Engineer: The target is an integrase DNA-binding domain-containing protein from Pseudomonadota: MSQKQPTKPLSTKAIEAMEPNSKDRSDTGENTGLRVFCGATGIKTFFYRYSSPVTHKLVQLKIGNFPQTSLSEERVKLQALKQLRQLGRCLATEMKEEKQYKKQEQLQL

The starting binder is a nanobody, numbered sequentially: QVQLQESGGGLVQPGSSLRLSCAASGFTFSRDDMHWVRQAPGKGPEWVSIIAHNGKKANYATSVKGRFSISRDNPSKTLYLQMNSLRPEDSAVYYCARMRSRRGPLSLLGLLIDYRGQGTQVTVSS

Predicted structure:
């Protein structure tokens, strides 16, 4: 069978209707890279999937859970991440390099 | 504490210009990329623009390209949005924001655009 490409943008109704273990859904257009996963528990999770401009490897970054965050909020996050990547940055790599920085050193002065 | 304070909004006619300002304090402004996000009544938030930490690269939502210009002045810790050729659909509360990761144990959950200001209202009507 030929592989079907996504032709419709995500919608809140489509995300609500996802059943456990159904296949991932992807957004389209300016929101390409936004994906929703619904695993065995039925929890729906938003990911941003991209090729790292730093490592050139495929990255899948978890960016929220539906419905705790709305589709519109996740699209704002997606746009911010896409623009960061277009500037040559990879947030996933940067978060790894900044790990272990304890809260006690976040300073504020 | 991190503080962001937006100003410069107002009620204007279509075709007008406005310049928004965002005064930042409580963090190392020059290390962070900065964003503008807007939210119209009854709608979800919409990303508008980003400027890199050093001010040399910027990008825009397609709905505002060619009309809006983002800039920053790192010594004064101030972010700007010059909005030209304003249209009724630009009416919204505008927030400046930095992007930060909420540091979690293993999940990297909690990526958020951090808009801690009250925003500034822009209303474009004839």
């Amino acid at each position: 069978m030929s592989q079907k490409q996504p032709t419709k943008p995500l919608s809140t109704k489509a995300i609500e209707a996802m059943e456990p273990n159904s296949k991932d859904r992807s957004d389209t257009g300016e929101n390409t890279g936004l994906r929703v996963f619904c695993g065995a528990t039925g929890i729906k999770t938003f990911f941003y999937r991209y090729s790292s401009p730093v490592t050139h490897k495929l990255v899948q970054l978890k960016i929220g859970n539906f419905p705790q965050t709305s589709l519109s909020e996740e699209r704002v996050k997606l746009q911010a991440l896409k623009q960061l990547r277009q500037l040559g940055r990879c947030l996933a790599t940067e978060m790894k390099e900044e790990k272990q920085y304890k809260k006690q050193e976040q300073l504020q002065l | 504490q991190v503080q962001l304070q937006e100003s410069g909004g107002g009620l204007v006619q279509p075709g007008s210009s406005l310049r928004l300002s965002c005064a930042a304090s409580g963090f190392t402004f020059s290390r962070d990329d900065m964003h503008w996000v807007r939210q119209a009544p009854g709608k979800g938030p919409e990303w508008v623009s980003i400027i890199a930490h050093n001010g040399k690269k910027a990008n825009y939502a397609t709905s505002v390209k060619g009309r809006f210009s983002i800039s920053r002045d790192n010594p004064s810790k101030t972010l700007y949005l010059q909005m030209n050729s304003l249209r009724p659909e630009d009416s919204a509360v505008y927030y400046c924001a930095r992007m930060r990761s909420r540091r979690g144990p293993l999940s990297l959950l909690g990526l958020l655009i951090d808009y801690r200001g009250q925003g500034t209202q822009v209303t474009v009507s004839s």

How does it sit?

Analyst: Mostly along a helix. Framework residues P45 and W47 cover target E73 to Q83, CDR2 meets target Q83, Q86 and L87, and CDR1's D33 forms a salt bridge with target R89. All structures and binding outcomes here are computed, not measured.

Engineer: What would you expect from D33W+I50E+S107D? Binder D33 has that bridge, I50 touches target Q83 and L87, and S107 has no steady partner.

Analyst: Weaker binding, likely. No reliable pose emerges; losing the bridge or putting charge beside a leucine could be responsible. The start remains the working design.

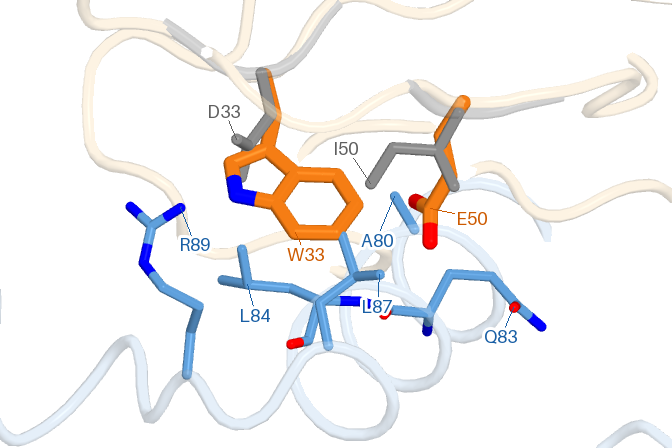
I50E and D33W overlaid on the earlier pose near target Q83, L87 and R89, with old side chains gray, new ones orange and target residues blue. Each close-up shows one of several predicted models, with close polar atoms joined by dashes; the text counts only contacts that most of the models share.

Engineer: Does K57R+R102S change the hold? Binder K57 rests on target L87, while R102 lacks a stable contact.

Analyst: Not really; predicted binding is similar. The pose shifts, R57 keeps target L87 and S102 reaches target E98, but neither replacement is kept.

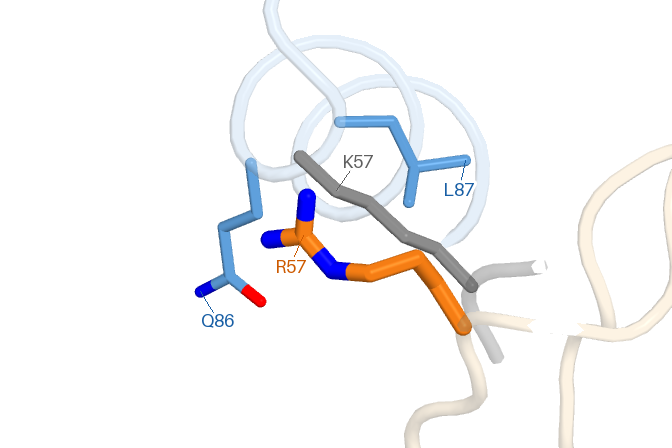
K57R beside target Q86 and L87.

Engineer: Binder M99 lies against target A80. Does binding survive M99T?

Analyst: Yes, and the prediction improves greatly. T99 meets target L84, and binder D33 and A52 gain target L84 and L87 respectively. The shorter side chain may let the nanobody settle into its shifted pose. This becomes the working design.

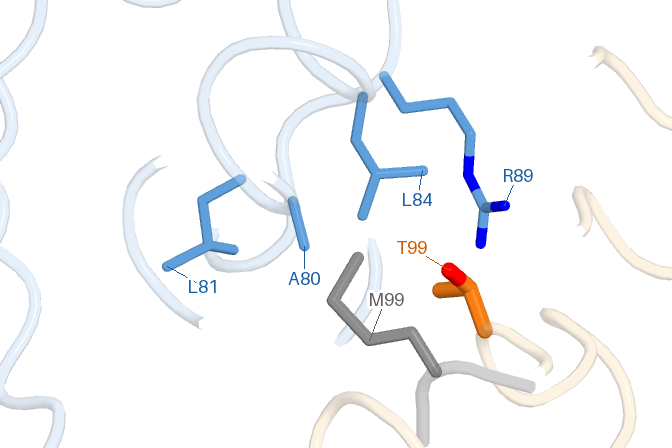
M99T with target A80, L81, L84 and R89.

Engineer: Would S101Q+P105L raise or lower binding? Binder S101 has no regular partner, and P105 grazes target E98.

Analyst: Raise it, the prediction says. Q101 hydrogen-bonds to target R89, while L105 nestles against target L91, E94 and M95, with a backbone bond to E98. Either replacement could explain the gain, and both carry forward.

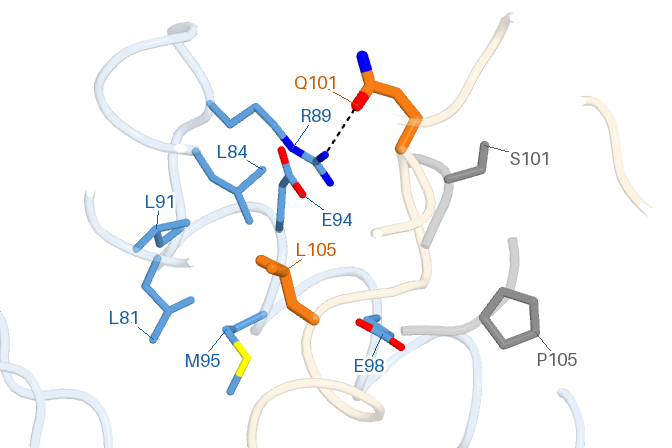
P105L and S101Q near target R89, L91 and M95, with the old binder overlaid on the new pose.

Engineer: Better, worse or tie for T99V+R102G+I113S? Those positions touch target L84, R89 (faintly) and V76, respectively.

Analyst: Far worse, as modelled. Without a dependable pose, contacts cannot tell us why.

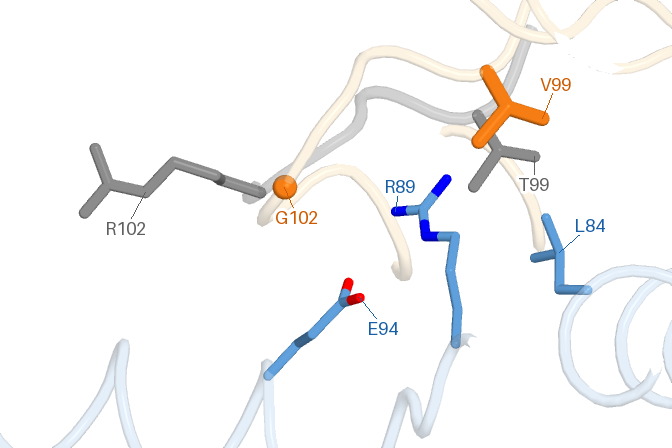
T99V and R102G with target L84, R89 and E94.

Engineer: What should I expect from I50R+L106R? I50 sits on target Q83 and L87, and L106 on target M95, E98, K99 and K102.

Analyst: Expect much weaker binding. The binder cannot be placed confidently; perhaps arginine suits neither packing site.

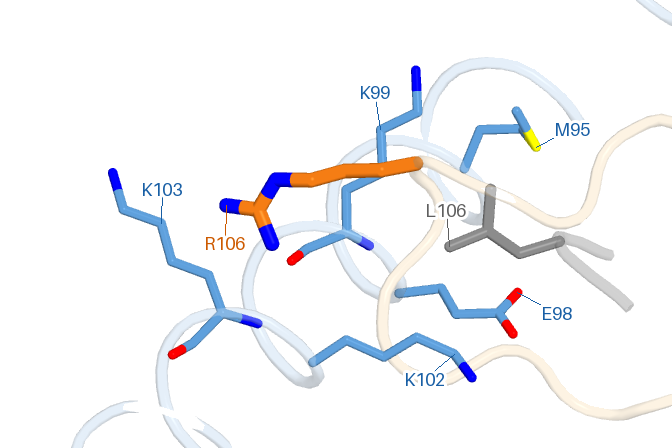
L106R overlaid on the earlier pose near target M95, E98, K99 and K102.

Engineer: Does H35L+N59E+R103K hold differently? H35 contacts target A80, while N59 and R103 hydrogen-bond to target Q83 and Y101 respectively.

Analyst: Yes, its predicted hold is far weaker, and its placement uncertain. Disrupted hydrogen bonds are plausible, but no single replacement can be blamed.

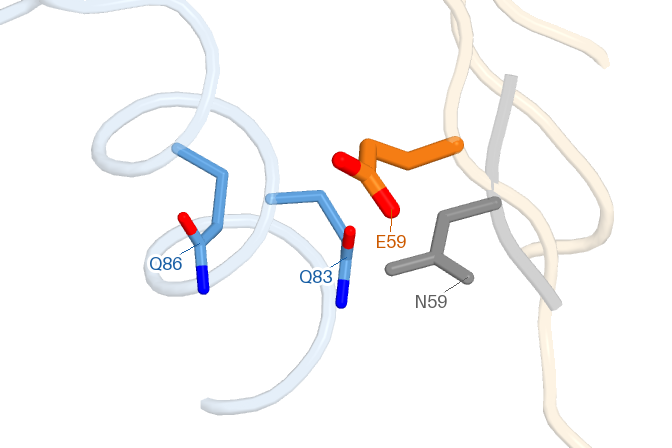
N59E beside target Q83 and Q86.

Engineer: Binder R100 and Q101 both hydrogen-bond to target R89. Does binding survive R100T+Q101Y intact?

Analyst: No, predicted binding weakens sharply. The pose moves, T100 loses steady contact and Y101 leans on target L91. Losing the bonds to target R89 may unseat the loop.

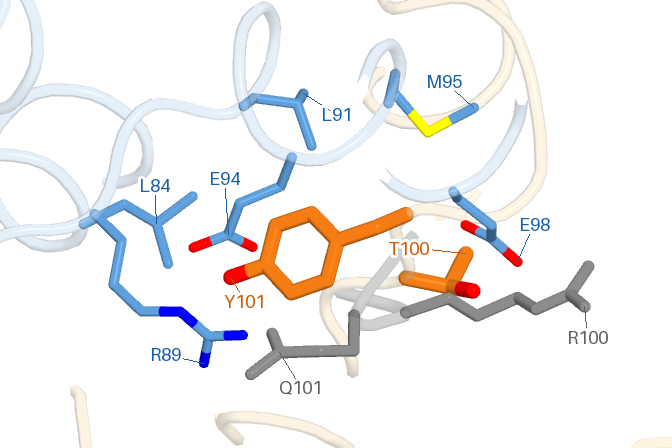
Q101Y and R100T near target R89 and L91, with the old binder overlaid on the new pose.

Engineer: Would L106R alone raise or lower binding? That leucine spans target M95 to K102, with a backbone bond to E98.

Analyst: Lower it, by prediction. R106 only brushes target E98. Leucine probably fits the methionine and the lysines' hydrocarbon stems, whereas their positive tips could repel arginine.

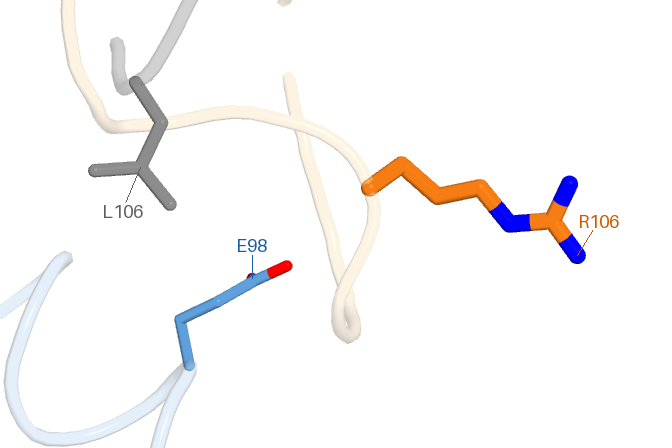
L106R near target E98, with the old binder overlaid on the new pose.

Engineer: How would you tag I50S+A52V+L106Y? Binder I50 and A52 share target L87, and L106 occupies the patch just described.

Analyst: Far worse in the prediction. The binder shifts: V52 keeps target L87, S50 skims target A80 and Y106 disengages. Lost aliphatic packing may be the cost.

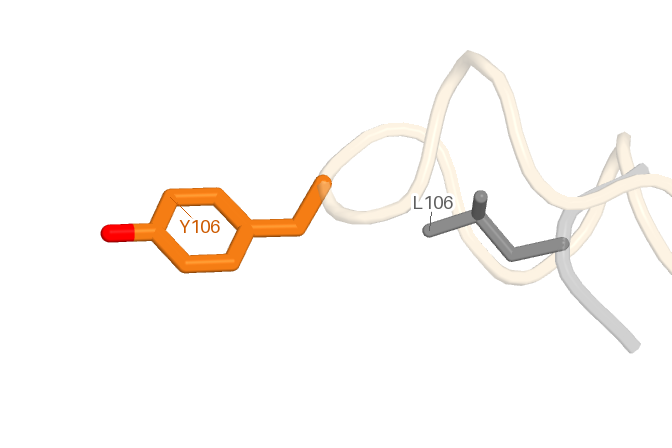
L106Y, with the old binder overlaid on the new pose and no target residue close enough to draw.

Engineer: What would you expect from Q101A, given that glutamine's bonds to target R89?

Analyst: Expect weaker binding. A101 scarcely reaches target R89, suggesting that glutamine's long, polar side chain helps secure it.

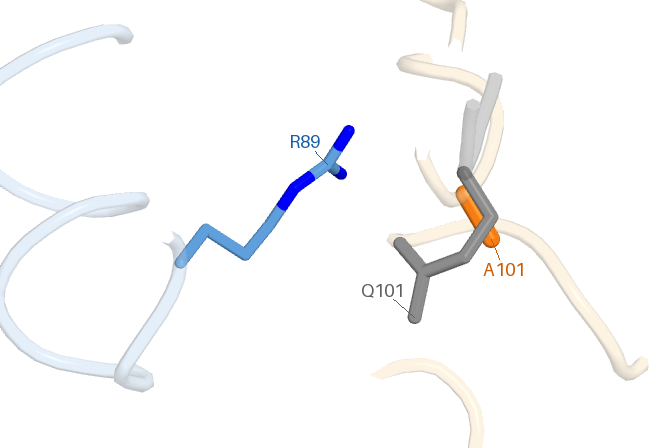
Q101A beside target R89.

Engineer: Binder I113 touches target V76. Does I113S alone alter the hold?

Analyst: Not appreciably, as computed, and it isn't adopted. S113 gives up that contact, which seems dispensable. The earlier triple's decline therefore probably involved T99V, R102G or the combination.

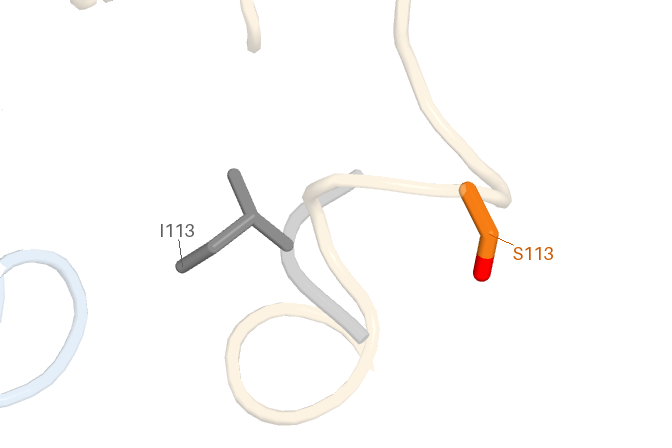
I113S, with the old binder overlaid on the new pose and no target residue within drawing range.

Engineer: Does binding withstand N59F+L112G? N59 hydrogen-bonds to target Q83, and L112 just reaches target E73.

Analyst: No, modelled binding falls steeply, with no trustworthy pose. Phenylalanine cannot supply the amide's hydrogen bond, though glycine might also loosen CDR3.

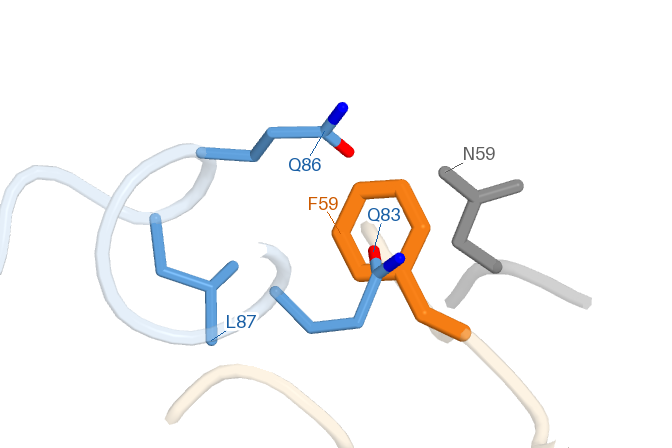
N59F with target Q83, Q86 and L87.

Engineer: Would K57R+S107E move binding up or down? K57 touches target L87 and bonds to target Q86's backbone; S107 grazes target E98.

Analyst: Neither; expected binding is about level. Both new residues keep the old contacts. Binder Q101 loses its backbone bond to target R89, so that bond seems nonessential. The working design stays.

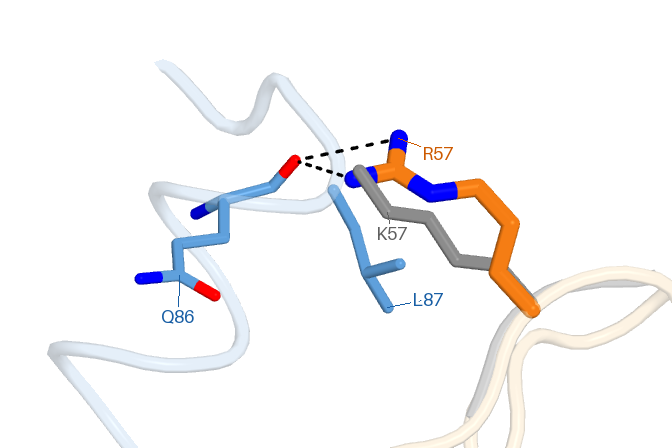
K57R with target Q86 and L87.

Engineer: Better, worse or tie for A52S+R100P+G110R? A52 touches target L87, R100 has a backbone bond to target R89, and G110 has no lasting contact.

Analyst: Better, as predicted, and all three are kept. S52 and P100 preserve those contacts. R110 finds no steady partner, but its neighbours L111 and L112 gain target I63, and binder R102 bonds to target E94. Proline may help shape the loop, though its effect isn't isolated.

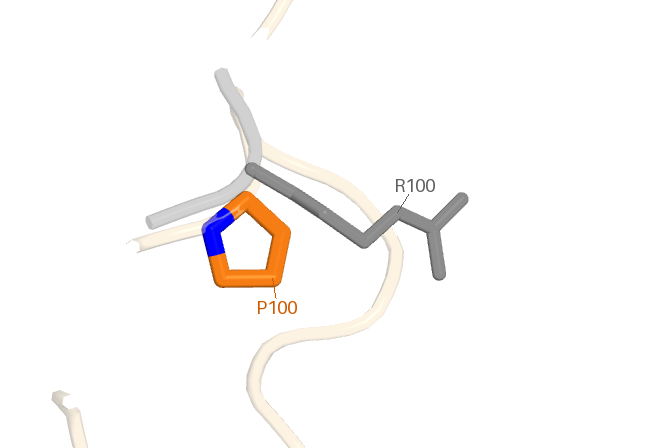
R100P, with no target residue near enough to show.

Engineer: And your expectation for K57G+R102S+L111F? K57 meets target L87, R102 target E94, and L111 target I63 and M95.

Analyst: Expect much weaker binding. G57 and F111 disengage, and S102 only brushes target R89 and E94. R102S was tolerated earlier, before that arginine had a steady partner, so any of these losses could matter.

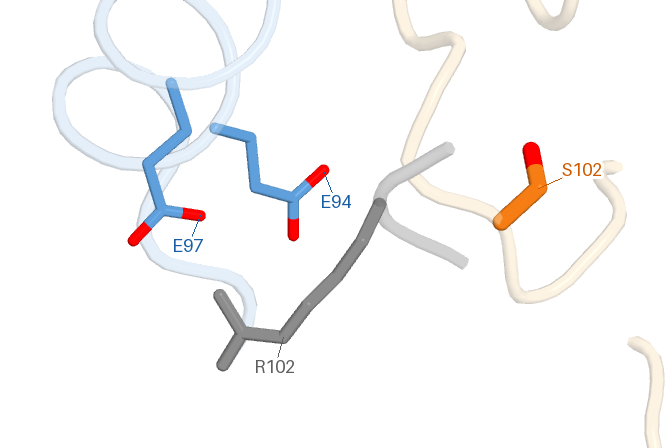
R102S near target E94 and E97.

Engineer: Which design comes out best overall?

Analyst: The one carrying A52S+M99T+R100P+S101Q+P105L+G110R, with a confidently modelled interface and far better predicted binding than the start: QVQLQESGGGLVQPGSSLRLSCAASGFTFSRDDMHWVRQAPGKGPEWVSIISHNGKKANYATSVKGRFSISRDNPSKTLYLQMNSLRPEDSAVYYCARTPQRRGLLSLLRLLIDYRGQGTQVTVSS

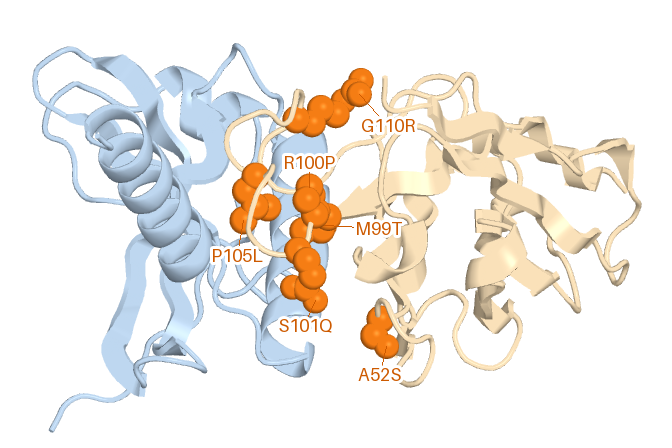
The final complex, with the target pale blue, the binder pale orange and side chains changed from the start as orange spheres.

Engineer: So what does this target want?

Analyst: The predictions favor nonpolar packing edged with polar bonds. Binder P45, W47 and I50 cover the helix around target V76 to L84, with compact threonine preferred to methionine at binder position 99. Acidic D33 pairs with target R89, and N59's amide suits target Q83.

In CDR3, leucines 105, 106, 111 and 112 cover the surface around target I63, L91 and M95, while backbone bonds engage target R89, E94 and E98. Glutamine beats alanine at binder position 101, although it isn't among the final contacts. Binder positions 107 and 113 look tolerant.

The predictions argue against arginine at binder position 106. Less certainly, because the replacements came in groups, they also discourage polar or charged residues at 50, losing the amide at 59, and aromatics at 101, 106 or 111.